The binding site on the CpcD phycobilisome linker-like protein from Stanieria poses a mixed chemical problem. It joins a helical surface, where hydrophobic and polar side chains lie close together, to a strand that offers backbone hydrogen bonds. A binder has to cover the former without stranding polar groups while staying aligned with the latter. Here the binder was a 122-residue nanobody, and each mutant was compared with the parent, meaning the best design up to that point. All structures, and all gains, losses and ties, were computed rather than measured.

Target sequence, possibly one domain of the protein: MNQQIPEFGWWIKISTTKPMYIYYFGVFDNYYEAVRYKNGYIQDLSQEGSLIIDIQINRCQPKQLTVCVEPISV

Starting nanobody: QVQLQESGGGLVQPGGSLTLSCAASGYIDDINVMGWFRQAPGKENEGVAAILTVVGQTTYADSVKGRFTISRDNAKDTVYLRMNSLKPEDTAIYYCASGNLLSLENPNYDYWGQGTQVTVSS

Computed backbone of the complex, before any changes:
């Protein structure tokens, strides 16, 4: 079976602006494993020029690992 | 759990400068954003400045831009608020806070310090 669907588990969710994207990094066995790796992903996105606004660690099953978020019309 | 301790408050004359410190302890690896808030008597708590601690992205309230600077040390467990060109309206209790969203909105912060008084007066 093709493994295109992300696994349920612990994921690091990083939200950016300009452009508005949501990135998921994972999967981790537990919360603290995700905590140990989050700073590297934050640094990588920042070095690529992303403006980071939110970092969350949640137990979930993302549908997509990179989500383009529509701009707010205001 | 995260504990935050402010220091550096005091009495200063208008036009003067003061630097506040906020030391974080406990599960500091959980900290992504640190911010400064202030509350003057009879006013609502307002965000002053915030920093994404790992990479140094910042945001400031319009009322302090050009006068205040938020920064972090290399250890990433302490942030500072350098306040220049202080005015009487900057008089407030200043609170350090930590959270996950780079924001000046108080509901987005999970842990709070006890506050340090800054008084700008002749």
């Amino acid at each position: 079976m093709n493994q295109q669907i992300p696994e349920f588990g612990w994921w690091i969710k990083i939200s950016t602006t300009k452009p508005m994207y949501i990135y998921y990094f994972g999967v981790f066995d537990n919360y603290y494993e995700a905590v140990r790796y989050k700073n590297g992903y934050i640094q990588d996105l920042s070095q690529e020029g992303s403006l980071i606004i939110d970092i969350q660690i949640n137990r979930c099953q993302p549908k997509q690992l990179t989500v383009c978020v529509e701009p707010i019309s205001v | 759990q995260v504990q935050l301790q402010e220091s550096g408050g005091g009495l200063v004359q208008p036009g003067g400068s003061l630097t506040l410190s906020c030391a974080a302890s406990g599960y500091i690896d959980d900290i992504n954003v640190m911010g400064w808030f202030r509350q003057a008597p009879g006013k609502e708590n307002e965000g002053v400045a915030a920093i994404l601690t790992v990479v140094g992205q910042t945001t400031y309230a319009d009322s302090v831009k050009g006068r205040f600077t938020i920064s972090r040390d290399n250890a990433k467990d302490t942030v500072y608020l350098r306040m220049n060109s202080l005015k009487p309206e900057d008089t407030a209790i200043y609170y350090c806070a930590s959270g996950n969203l780079l924001s000046l909105e108080n509901p987005n912060y999970d842990y709070w310090g006890q506050g340090t008084q800054v008084t700008v007066s002749s």

Residues are numbered sequentially along each chain, not by an antibody scheme. At the start, the nanobody's CDR1 loop met the target's Tyr31, Lys38 and Ile55. CDR2 spanned the helical stretch from Asn39 to Ser46 and the strand residues Leu51 and Ile52, and CDR3 ran along the strand from Ile53 to Ile55.

## Mutant 1

N32L in CDR1 with V55I in CDR2 was predicted to bind far worse than the starting design. Binder Asn32 had hydrogen-bonded to target Lys38, which a leucine side chain cannot do, while binder Val55 had rested against target Ile42, Gln43 and Ser46. The mutant could not be placed reliably on the target, and the two effects could not be separated.

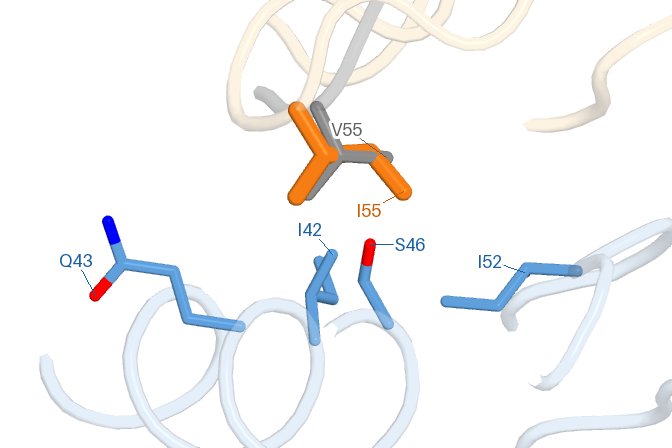
V55I beside target Ile42, Gln43, Ser46 and Ile52, with the old side chain gray, the new one orange and the target blue. Here and below, any dashes link polar atoms that lie close in one sampled model; the text goes by what most predictions agree on, which may be fewer bonds.

## Mutant 2

D29I in CDR1 and N100F in CDR3 together scored far below the parent. Binder Asp29 and Asn100 had formed backbone hydrogen bonds to target Lys38 and Ile55, respectively. Such bonds can survive a substitution, but hydrophobic bulk may have disturbed the loops presenting them. No dependable binding arrangement emerged.

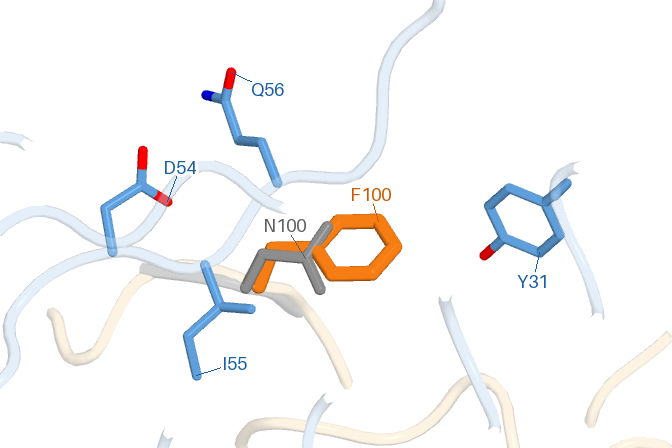
N100F near target Tyr31, Asp54, Ile55 and Gln56.

## Mutant 3

With I31L in CDR1 and L52V in CDR2, the modelled interaction was essentially unchanged. Binder residue 31 only grazed target Lys38 in either form. Binder Leu52 had leaned on target Ile52, whereas the shorter valine just brushed target Ile52 and Ile55, suggesting that close contact there was dispensable. The parent was retained.

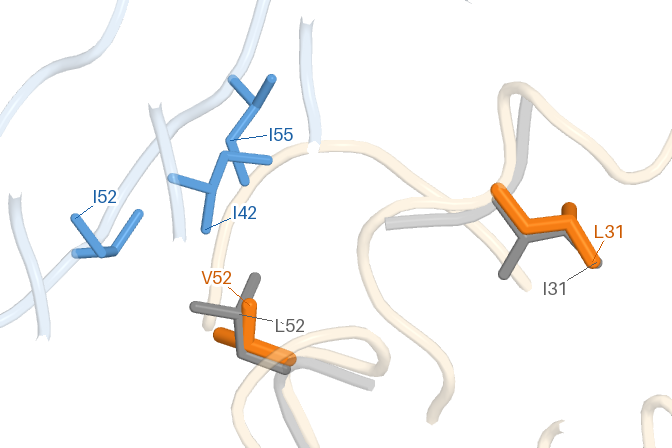
L52V and I31L with target Ile42, Ile52 and Ile55.

## Mutant 4

The modelled interaction became much weaker with L52K and N100K, and the complex was left undefined. One lysine brought a charge to the binder's hydrophobic contact with target Ile52. The other replaced the asparagine whose backbone paired with target Ile55. Either could have been responsible.

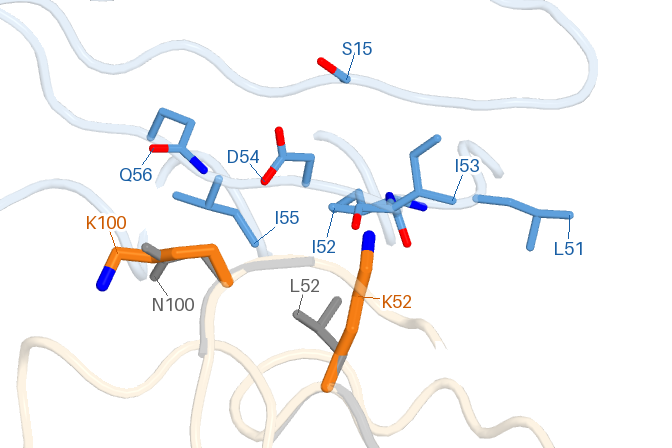
N100K and L52K, laid onto the parent's pose, along target Leu51 to Gln56.

## Mutant 5

V54A in CDR2 plus L102P in CDR3 was expected to hurt binding. Binder Val54 had covered target Asn39, Ile42 and Gln43, but alanine reached only Asn39. Proline, which has no backbone NH, still touched target Ile53 but lost Leu102's hydrogen bond to it. The bond from binder Asn100 to target Ile55 also disappeared. New contacts from binder Tyr27 to target Tyr32 and from the binder's Ile31 backbone to target Lys38 apparently did not compensate.

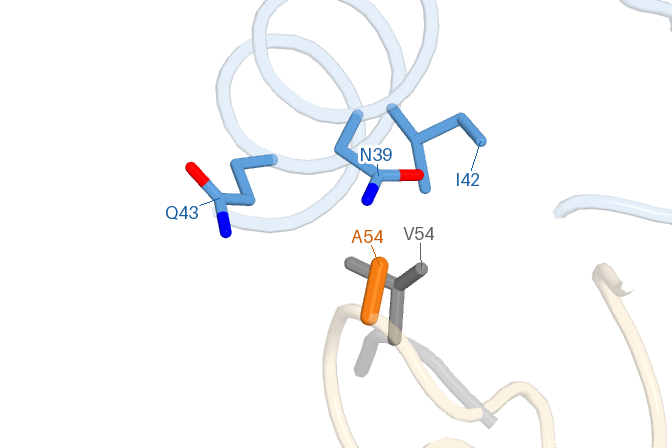
V54A against target Asn39, Ile42 and Gln43.

## Mutant 6

Combining L52S and V55Y in CDR2 gave a mutant that scored far below the parent and had no trustworthy position on the target. Serine removed hydrophobic surface beside target Ile52, while tyrosine may have been too large for valine's place against target Ile42, Gln43 and Ser46.

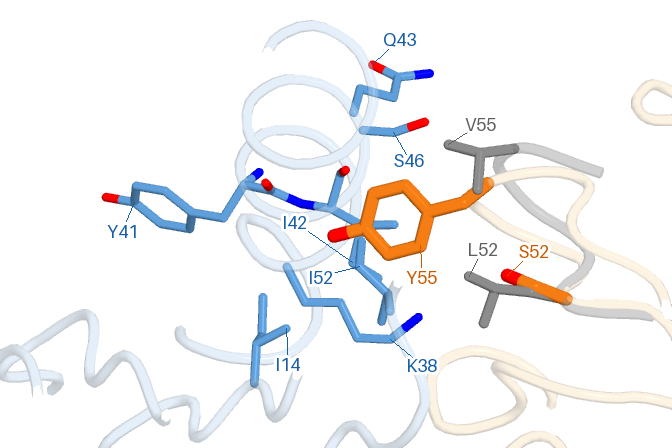
V55Y and L52S, laid onto the parent's pose, near target Ile42, Gln43, Ser46 and Ile52.

## Mutant 7

I28V in CDR1 with V55I in CDR2 was predicted to bind better, and became the parent. Binder residue 28 had no persistent target contact before or after. Binder Ile55 met the same target residues as valine, Ile42, Gln43 and Ser46, and its extra carbon may have filled the space more fully. Elsewhere, binder Tyr27 gained contact with target Tyr32, the binder's Ile31 backbone bonded to target Lys38, and binder Leu52 reached target Ile55. Neither change could be credited alone, but this tolerance of V55I pointed to N32L as the likely problem in mutant 1.

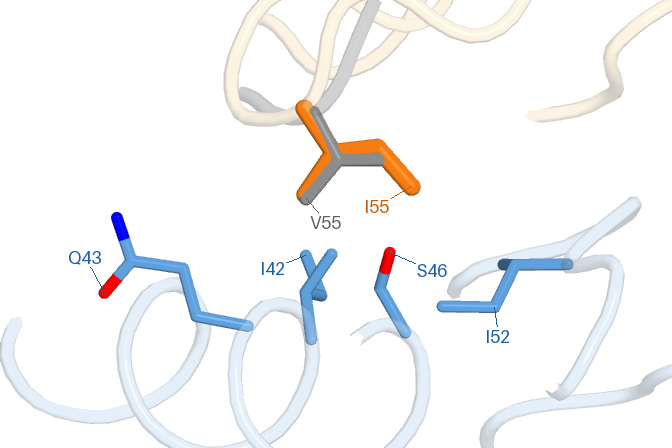
V55I with target Ile42, Gln43, Ser46 and Ile52.

## Mutant 8

D29T and L52I made no appreciable difference to predicted binding and were not carried forward. Binder Thr29 kept the backbone hydrogen bond to target Lys38, so that bond did not require aspartate. Isoleucine at binder position 52 covered target Ile52 and Ile55 as leucine had. Binder Tyr27 lost contact with target Tyr32 without evident net cost.

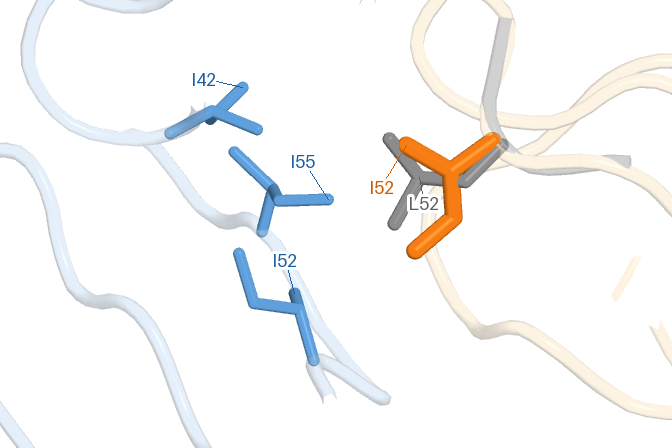
L52I beside target Ile42, Ile52 and Ile55.

## Mutant 9

Introducing phenylalanines through D30F and L52F was expected to hurt binding severely. Binder Asp30 had lain against target Tyr31 and hydrogen-bonded to it, a bond that phenylalanine's ring cannot make. The other ring may have crowded target Ile52 and Ile55, which smaller aliphatic residues had suited. The resulting complex was too uncertain to confirm either explanation.

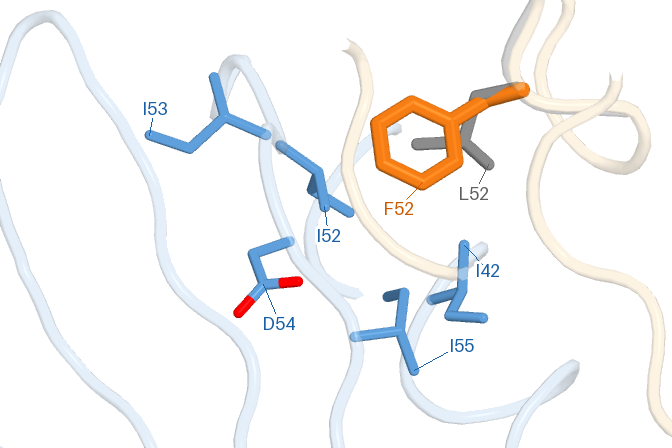
L52F near target Ile42 and Ile52 to Ile55.

## Mutant 10

Y27R in CDR1 and I55Y in CDR2 greatly weakened the modelled interaction, leaving no credible placement. Arginine replaced the binder ring that had rested on target Tyr32. Tyrosine at binder position 55 again accompanied a large loss, consistent with limited room at target Ile42, Gln43 and Ser46, although it was not tested alone.

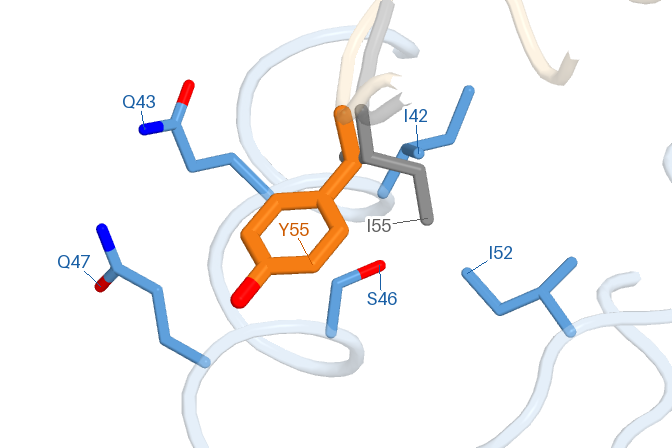
I55Y beside target Ile42, Gln43, Ser46, Gln47 and Ile52.

## Mutant 11

The CDR1 pair D30S and N32R scored far below the parent. Serine may have been too short to preserve binder Asp30's hydrogen bond to target Tyr31. Arginine replaced binder Asn32's bond to target Lys38 with a potentially repulsive positive charge. Both readings were inferences, since the mutant's position was unresolved.

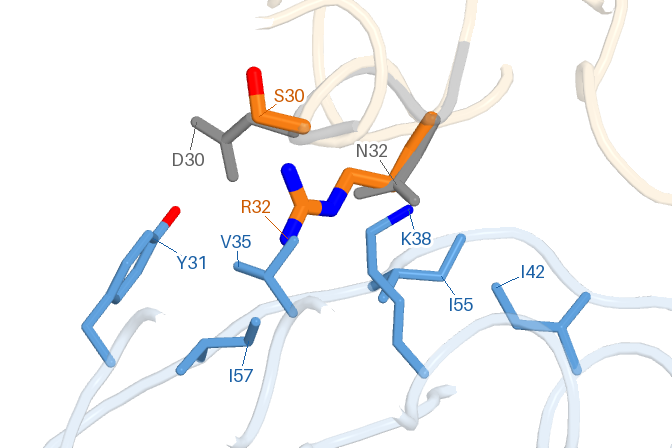
N32R and D30S, laid onto the parent's pose, near target Tyr31, Val35, Lys38 and Ile55.

## Mutant 12

A mutant carrying Y27E and L102P was predicted to bind much worse, and settled into no reliable arrangement. Glutamate removed the binder's aromatic contact with target Tyr32. Proline presumably interrupted backbone pairing with target Ile53, as it had in mutant 5.

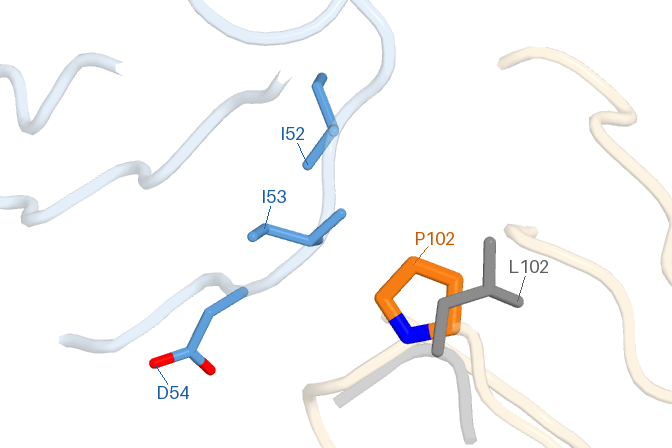
L102P alongside target Ile52, Ile53 and Asp54.

## Mutant 13

With N32V and I55M, the modelled interaction was far weaker and its geometry uncertain. Valine at binder position 32 could not supply the side-chain hydrogen bond to target Lys38. Methionine, longer and more flexible than isoleucine, may have fitted target Ile42, Gln43 and Ser46 less well, but the change at position 32 might have sufficed.

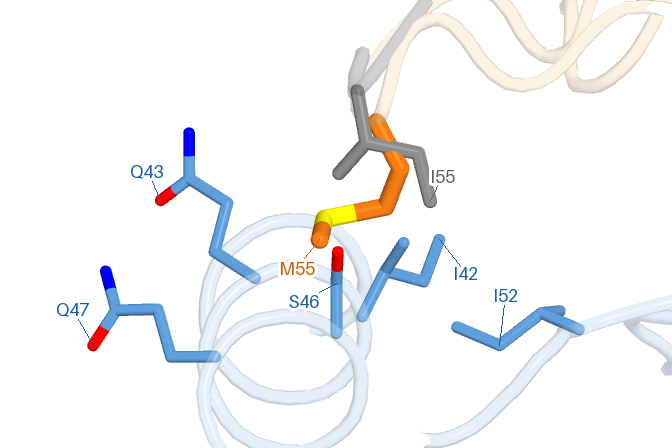
I55M, laid onto the parent's pose, near target Ile42, Gln43, Ser46 and Ile52.

## Mutant 14

D30Y together with N32L was expected to hurt binding greatly. These changes replaced the small polar CDR1 side chains that had hydrogen-bonded to target Tyr31 and Lys38. No convincing complex was obtained, suggesting that greater bulk was no substitute for those bonds.

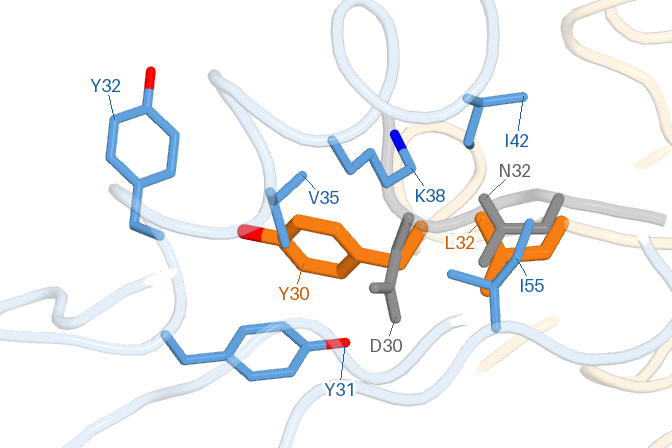
D30Y and N32L near target Tyr31, Tyr32, Val35, Lys38 and Ile55.

## Mutant 15

The CDR3 changes L101R and P107K scored above the parent, and both were carried forward. Binder Leu101 had simply lain against the acidic target Asp54. Arginine kept that contact, added a salt bridge to it and also touched target Ile53. Binder residue 107 made no lasting target contact as proline or lysine. Charge pairing was therefore the likelier explanation, though an indirect effect of P107K remained possible.

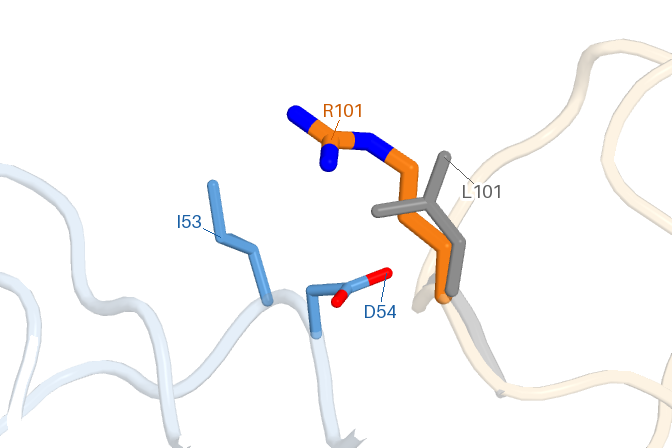
L101R with target Ile53 and Asp54.

## Mutant 16

D30E with L52V strengthened the modelled interaction, and this mutant became the parent. Binder Glu30 preserved both the hydrogen bond and the close contact with target Tyr31, perhaps with a more comfortable reach. Binder Val52 gave up leucine's hold on target Ile52 and Ile55 and only skimmed target Ile42 and Ile52, while binder Ile55 gained contact with target Ile52. L52V had been part of a neutral pair in mutant 3, but that parent differed, so the source of the gain stayed open.

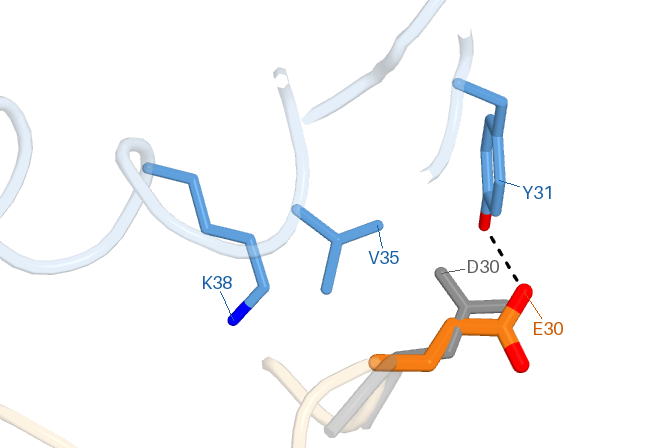
D30E near target Tyr31, Val35 and Lys38.

## Mutant 17

Y27D and N32L, both in CDR1, were predicted to bind far worse than the parent. Binder Tyr27 had covered target Tyr32 and Val35, whereas aspartate made no sustained contact. Binder Leu32 lay against target Ile42 and Ile55 but lost the hydrogen bond to target Lys38. Binder Ile55 also drew away from target Ile52. The new hydrophobic contact apparently could not offset these losses.

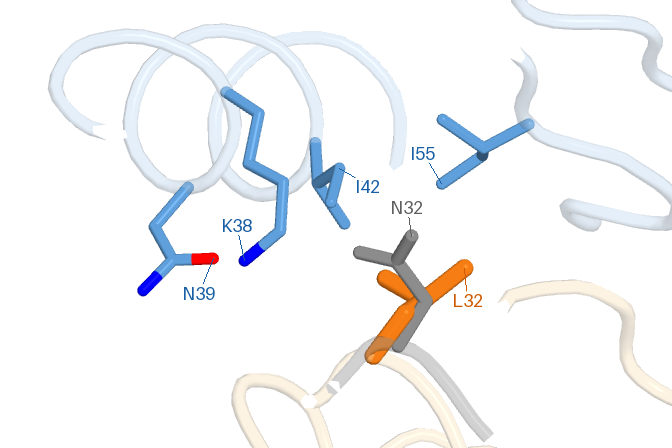
N32L among target Lys38, Asn39, Ile42 and Ile55.

## The resulting design

Mutant 16 was the best design overall, carrying I28V, D30E, L52V, V55I, L101R and P107K. It scored far above the starting nanobody, and its interface was predicted with confidence.

Final sequence: QVQLQESGGGLVQPGGSLTLSCAASGYVDEINVMGWFRQAPGKENEGVAAIVTVIGQTTYADSVKGRFTISRDNAKDTVYLRMNSLKPEDTAIYYCASGNRLSLENKNYDYWGQGTQVTVSS

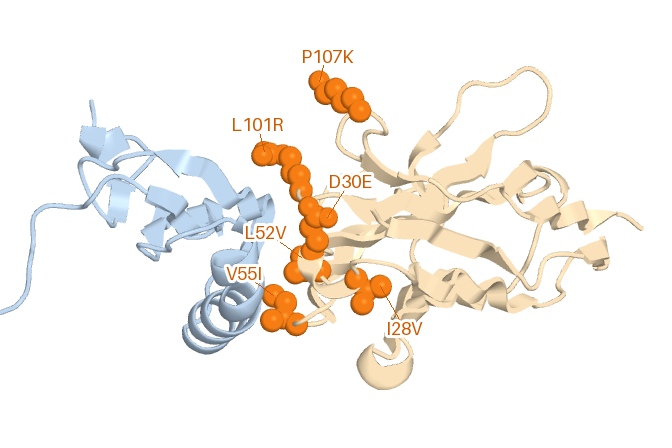
The final complex, with the target pale blue, the binder pale orange and side chains that differ from the start as orange spheres.

## What the target wants from a binder

Because changes came in pairs, preferences at single positions remained inferences. In CDR1, the predictions favored asparagine at 32 to hydrogen-bond with target Lys38, supported by the backbones of binder residues 29 and 31. Every mutant that replaced Asn32 scored far below its parent. They also favored an acidic residue at 30 for target Tyr31, and tyrosine at 27 against target Tyr32 and Val35.

In CDR2, the predictions favored medium-sized, branched hydrophobic residues: valine at 54 and isoleucine at 55 over target Ile42 and its neighbors, and valine, leucine or isoleucine at 52. Binder Gln57, never varied, met target Leu51 and bonded to the backbone of target Ile52. In CDR3, they favored intact backbone pairing of Asn100 and Leu102 with target Ile55 and Ile53, and arginine at 101 opposite target Asp54.

The changes to avoid, on these predictions, were charged residues at binder position 27, aromatics or serine at 30, aromatic or polar residues at 52, tyrosine or methionine at 55, phenylalanine or lysine at 100, and proline at 102. Isoleucine at 29 and alanine at 54 were also suspect.